The site on this target posed a problem of mixed chemistry. Leucine, valine and phenylalanine side chains offered greasy surface to bury, but serines, glutamines and aspartates lay among them. A binder had to cover the first group while leaving the second with hydrogen-bond partners or access to water.

The target was molybdopterin-guanine dinucleotide biosynthesis protein A from Cyanophyceae, possibly just one domain of it, and the binder was a nanobody, numbered here sequentially along its chain. Nothing was measured at the bench: all structures and effects on binding were computed.

Target sequence: MLKDIIQVIPKENYKLYLNFEDNCEGVVDISQLVEFSGIFAPLQDLNYFQTVKVNPEWGTIYWSNGADLDSDVLYSVVISSSLDQ

Starting nanobody: QVQLQESGGGLVQPGGSLRLSCAASGSIEGYYLVGWYRQAPGKQRELVAAIRSGGSISYADSVKGRFTISRDNAKNTVYLQMNSLKPEDTAVYYCTALARGELKLYWGQGTQVTVSS

Predicted starting complex, target first:
Amino acid sequence: MLKDIIQVIPKENYKLYLNFEDNCEGVVDISQLVEFSGIFAPLQDLNYFQTVKVNPEWGTIYWSNGADLDSDVLYSVVISSSLDQ
Amino acid sequence: QVQLQESGGGLVQPGGSLRLSCAASGSIEGYYLVGWYRQAPGKQRELVAAIRSGGSISYADSVKGRFTISRDNAKNTVYLQMNSLKPEDTAVYYCTALARGELKLYWGQGTQVTVSS
Repeated sequence: MLKDIIQVIPKENYKLYLNFEDNCEGVVDISQLVEFSGIFAPLQDLNYFQTVKVNPEWGTIYWSNGADLDSDVLYSVVISSSLDQ
Repeated sequence: QVQLQESGGGLVQPGGSLRLSCAASGSIEGYYLVGWYRQAPGKQRELVAAIRSGGSISYADSVKGRFTISRDNAKNTVYLQMNSLKPEDTAVYYCTALARGELKLYWGQGTQVTVSS
């Protein structure tokens, strides 16, 4: 239970800008996290990838086919990147 | 599918040192992220240190210069060397790992670190 996602903005390629409820923010390359297979296979189509939305009830992001990404996973990626030395 | 087990926590005086170990049940080489979080009483979990694939390392500002994360891929083990401990470092410390492709952050059961006179 880390932090909820409050905003997602698709960027070029497979990148997403994410803003969390504690105002942590960053860009994540989703192609480095997922294999585009199974429920995530449609995400390889960038037009579809860019339809991502925030689920405000669960604080996750999701696509219309039911694929979603947990905030804990995305927060761990964003916070570790923002704290790089 | 990996299981993580922390050890090395305990009671230590301010200024002291501890080394935490996290044994993984299988290879964690190539994982997107391995790291340590902590949770103090009444607070949310916070990132302490992480190693990403490719080897880049991150530390929370509150621990920079005092803590060192490392791993031994041959032993499937991640370490946190904690020096110059302060009372505010008192927390349960959790080992974490994020496998590529699974989109799941694995957690250990936690090990208590208490820094007190």

Each design was built on, and compared with, the best one so far, called the parent sequence.

## Design 1: S58→L and R100→W

Basically, S58→L with R100→W pushed predicted binding far downward. In the parent sequence, S58 in CDR2 hydrogen-bonded to the backbone of target S80, and R100 in CDR3 to that of target Q32. The variant had no reliable pose, and either lost polar side chain could have been responsible.

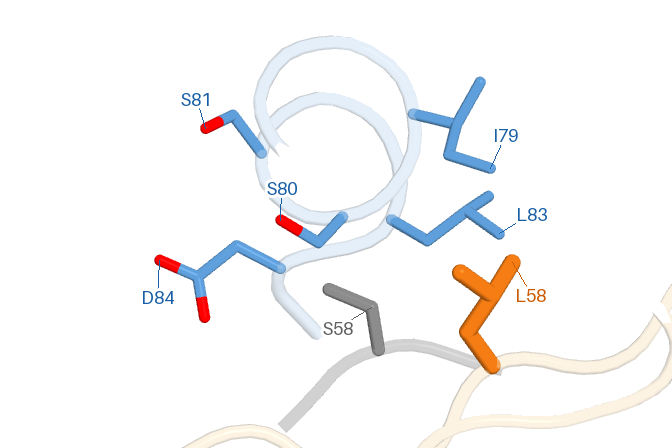
Binder S58→L near target S80, L83 and D84, with the old side chain gray, the new one orange and target residues blue. These views use one predicted model apiece and draw its polar contacts as dashes; the text follows the consensus of the predictions, so the two can differ.

## Design 2: R52→K

The way I see it, R52→K was a gain for predicted binding. Lysine kept this CDR2 position's hydrogen bond to target S81 and salt bridge to D84, although it stopped packing against S81. Framework R45 also picked up target L2. The preserved charge may explain why lysine fitted, though not clearly why it did better. K52 was carried forward.

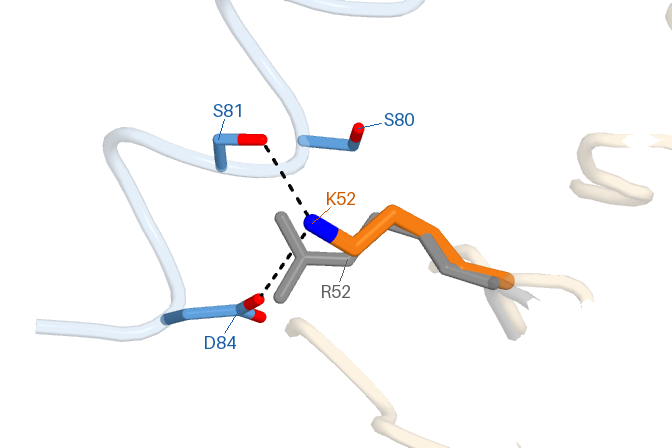
Binder R52→K beside target S80, S81 and D84.

## Design 3: E29→S, Y32→L and S58→N

E29→S, Y32→L and S58→N, compared with the parent sequence, produced far looser predicted binding. In CDR1, E29 had made no lasting contact, whereas Y32 had rested on target Q32, L33 and V77. Losing that ring may have hurt, as may disturbing the hydrogen bonds of S58, but no dependable pose emerged to tell.

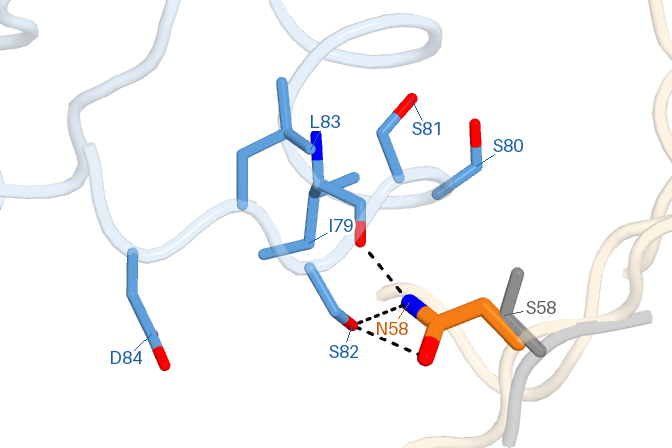
Binder S58→N near target S80, L83 and D84.

## Design 4: S58→R and Y59→P

With S58→R and Y59→P in place, modelled binding was much weaker than for the parent sequence. Y59 had only grazed target L83, and the new complex could not be placed with confidence. Proline restricts the backbone and arginine needs far more room than serine, so either might have distorted this end of CDR2.

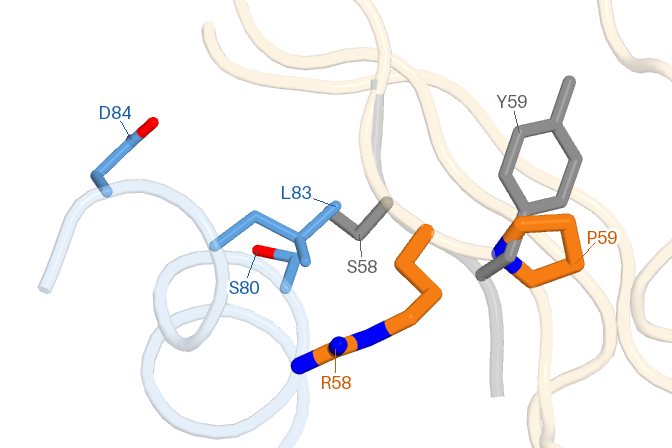
Binder S58→R and Y59→P near target S80, L83 and D84.

## Design 5: K52→W and S53→G

With K52→W and S53→G in place, the target was predicted to be engaged far worse than by the parent sequence. Tryptophan removed the charge that had paired with target D84. S53 had no steady contact, but glycine could have loosened CDR2. Without a trustworthy pose, the cause stayed open.

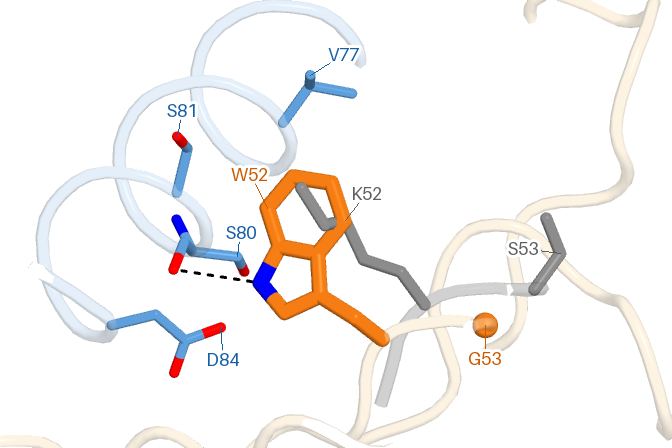
Binder K52→W and S53→G near target V77, S80, S81 and D84.

## Design 6: K52→W, S56→I and L103→M

Basically, K52→W, S56→I and L103→M sent computed binding steeply downward. Besides the salt bridge at K52, the parent sequence had S56 brushing target D84 and L103 in CDR3 lying against F40. No convincing pose formed, so no single substitution could be blamed.

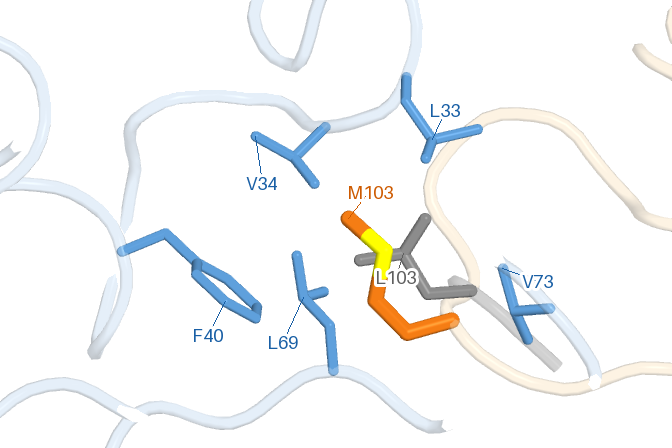
Binder L103→M, laid onto the parent's pose, near target L33, V34, F40 and L69.

## Design 7: K52→W and G101→E

The way I see it, K52→W with G101→E was a gain for modelled binding. W52 gave up the hydrogen bond and salt bridge and instead lay across target V77, S80 and S81, where a broad ring could plausibly bury more helix surface. G101 in CDR3 had skimmed target L33, while E101 held no steady contact.

Elsewhere, binder L33 gained packing on target S80, binder R100 bonded to the backbone of target L33, and binder R45 left target L2. Since W52 had also appeared in two much poorer designs, its company evidently mattered, and the credit belonged to the pair. Both were carried forward.

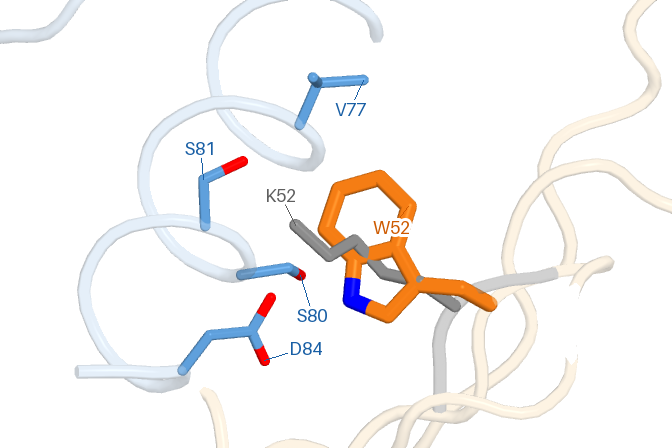
Binder K52→W against target V77, S80, S81 and D84.

## Design 8: L98→I and L103→M

L98→I and L103→M, set against the parent sequence, produced looser predicted binding. I98 still met target V73, but M103 retained only L33 from the target's hydrophobic cluster of L33, V34, F40 and L69. Binder R100 also lost its bonds to the backbone of target Q32 and L33, suggesting that CDR3 had shifted.

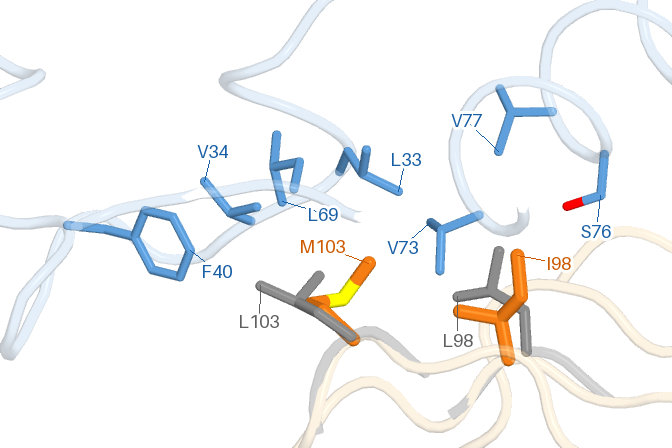
Binder L98→I and L103→M near target L33, V34, F40, L69 and V73.

## Design 9: S58→N

With S58→N in place, predicted binding was far weaker than for the parent sequence. The longer side chain still packed on target L83, but its hydrogen bond moved from the backbone of target S80 to that of L83. Framework D61 came near the like-charged target D84, and binder Y37 and W107 lost target L2. These shifts did not clearly account for so large a drop.

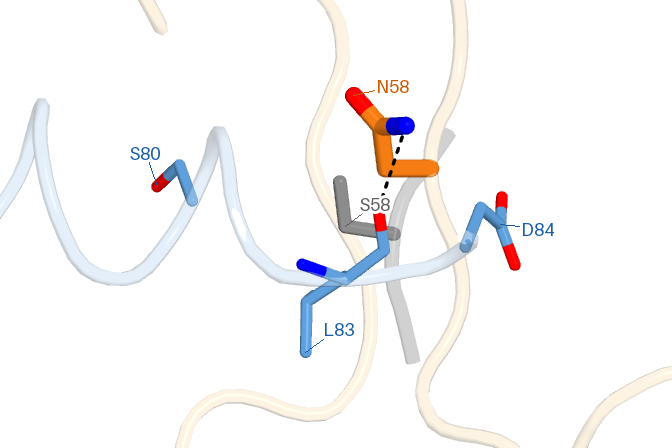
Binder S58→N beside target S80, L83 and D84.

## Design 10: L98→W

With L98→W in place, the modelled target was engaged much worse than by the parent sequence. Leucine had packed against V73 on the target helix, and tryptophan yielded no credible pose. Its large, rigid ring probably did not fit there.

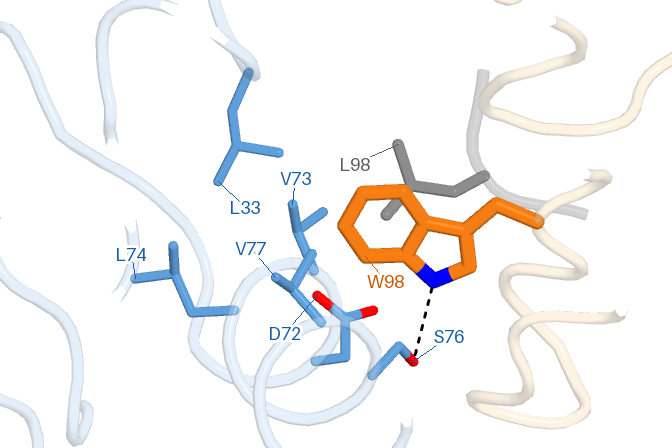
Binder L98→W near target D72, V73, S76 and V77.

## Design 11: S56→I, S58→N and L98→I

Basically, S56→I, S58→N and L98→I pushed predicted binding downward. Position 56 stayed off the target, N58 again bonded to the backbone of target L83, and I98 kept target V73. Binder L33 moved from target S76 to V77, and binder Y37 gained I79. In CDR3, however, R100 lost its bond to target L33 and L103 lost target L69. Both designs containing I98 thus showed a loosened CDR3.

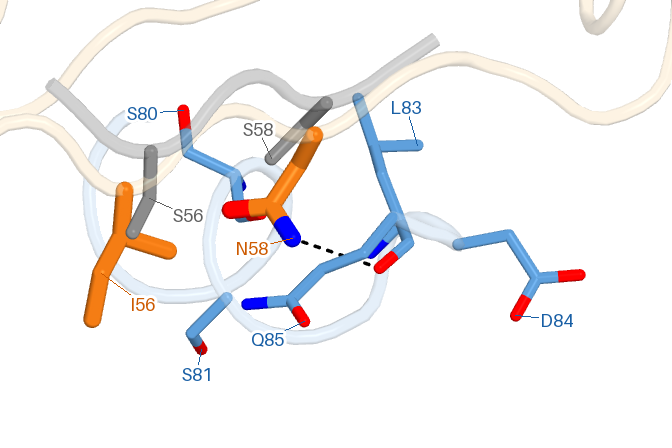
Binder S56→I and S58→N near target S80, L83, D84 and Q85.

## Design 12: L103→M

The way I see it, L103→M was a non-event for computed binding. Flexible and similarly greasy, methionine covered target L33, V34, F40 and L69 as leucine had, although binder R100 lost its bond to target Q32. This pointed to L98→I, alone or in combination, as the trouble in design 8. The parent sequence kept L103.

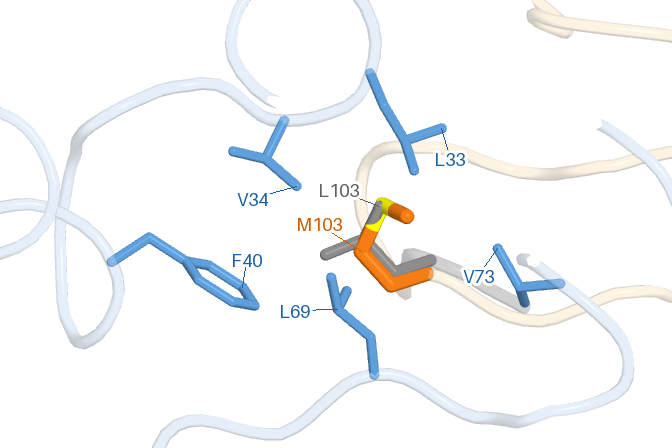
Binder L103→M among target L33, V34, F40, L69 and V73.

## Design 13: L33→F, S58→T and L105→F

L33→F, S58→T and L105→F in the binder, compared with the parent sequence, produced much looser modelled binding. Binder L33 in CDR1 had contacted target S76 and S80, and L105 in CDR3 had contacted D72 and S76. Two added rings might have crowded that helix, or threonine might have upset the bond to target S80, but the pose was too uncertain to say.

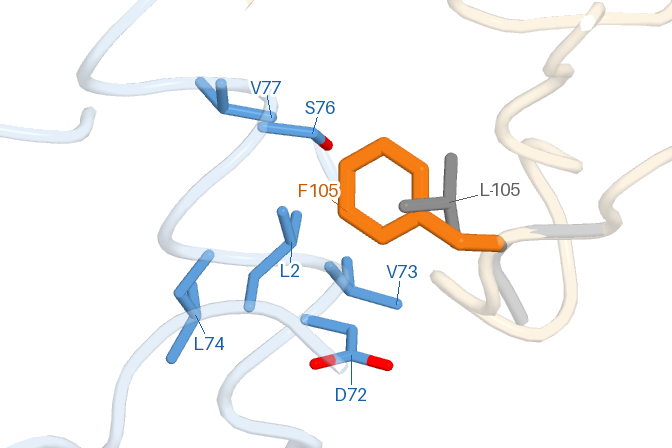
Binder L105→F, laid onto the parent's pose, near target D72, V73 and S76.

## Design 14: Y32→F

With Y32→F in place, predicted binding was about the same as for the parent sequence. Tyrosine had packed on target L33, and phenylalanine reached Q32 and V77 as well, without evident benefit. The hydroxyl appeared dispensable, but Y32 stayed.

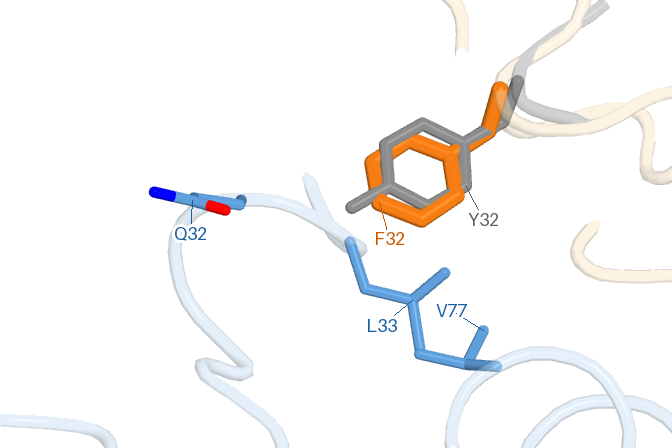
Binder Y32→F against target Q32, L33 and V77.

## Design 15: G30→N, I57→T and S58→N

With G30→N, I57→T and S58→N in place, the target was predicted to be engaged better than by the parent sequence. Position 30 in CDR1 remained out of steady contact. I57 had brushed target D84, and T57 lightly met both D84 and Q85, polar neighbors that may suit threonine. N58 traded the backbone of target S80 for that of L83, while binder L33 gained target V77 and binder Y37 gained I79.

Binder Y37 and W107 lost target L2, just as with S58→N alone, so that loss was not decisive. N58 seemed to depend on its partners, for reasons the contacts left unclear. All three substitutions were carried forward.

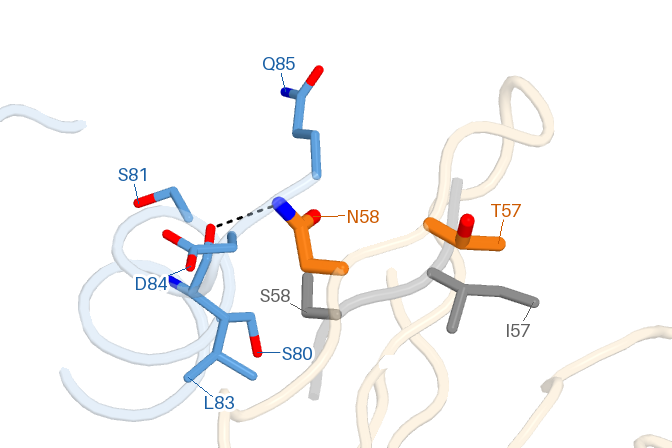
Binder I57→T and S58→N near target S80, L83, D84 and Q85.

## Design 16: Y32→R, L33→I and R100→K

Basically, Y32→R, L33→I and R100→K drove expected binding sharply downward. Binder Y32 had covered target Q32 and L33, binder L33 had met V77 and S80, and R100 had bonded to the backbone of target Q32 and L33. No reliable pose remained. Replacing a ring with a charge may have cost packing, and lysine cannot reproduce arginine's spread of hydrogen-bond donors.

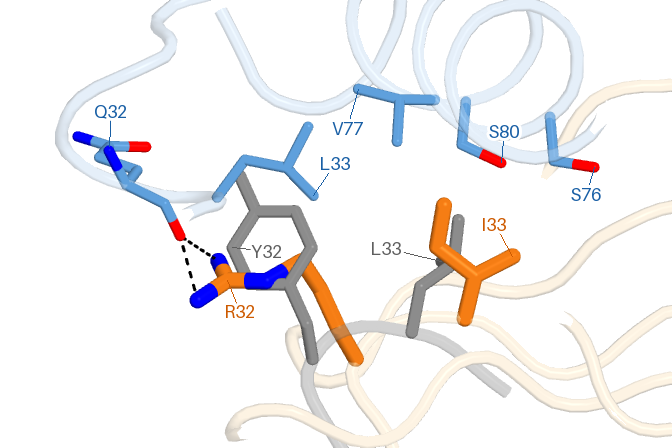
Binder Y32→R and L33→I near target Q32, L33, V77 and S80.

## What the target asks of a binder

Design 15 was the best overall, carrying G30→N, R52→W, I57→T, S58→N and G101→E. Its modelled interface was confident, and its predicted binding far better than at the start.

Final nanobody: QVQLQESGGGLVQPGGSLRLSCAASGSIENYYLVGWYRQAPGKQRELVAAIWSGGSTNYADSVKGRFTISRDNAKNTVYLQMNSLKPEDTAVYYCTALAREELKLYWGQGTQVTVSS

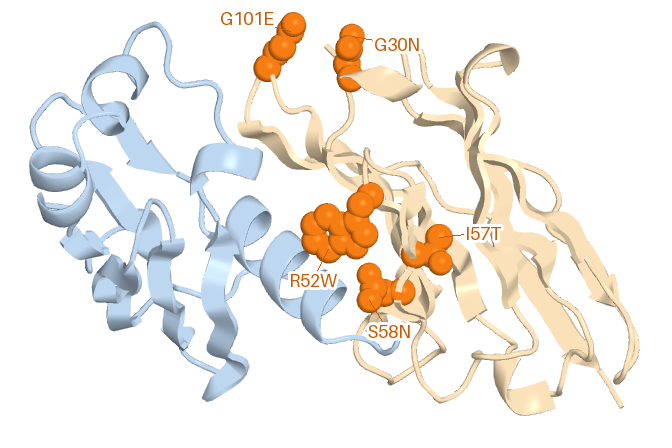
The final complex, with the target pale blue, the binder pale orange and side chains that differ from the start as orange spheres.

The predictions favored hydrophobic cover at both ends of the site. At one end, that meant leucine or methionine at binder position 103 for target L33, V34, F40 and L69, with an aromatic ring at 32 and R100 bonding to the nearby target backbone. Along the helix running from target D72 to S81, it meant binder leucines 33, 47, 98 and 105, together with Y37 and W52, the last accepted alongside E101.

At the target's tail, the models favored small polar side chains at binder position 58: serine, or asparagine accompanied by N30 and T57. Binder Y59 and K64 added hydrogen bonds to the backbone of target D84 and Q85, and neither a salt bridge from position 52 nor contact with target L2 was required.

The clearest things to avoid were tryptophan at binder position 98 and S58→N on its own. Isoleucine at 98, bulky residues at 58, and replacements for binder L33 or R100 also accompanied weaker predicted binding, though only in combinations that left the blame uncertain.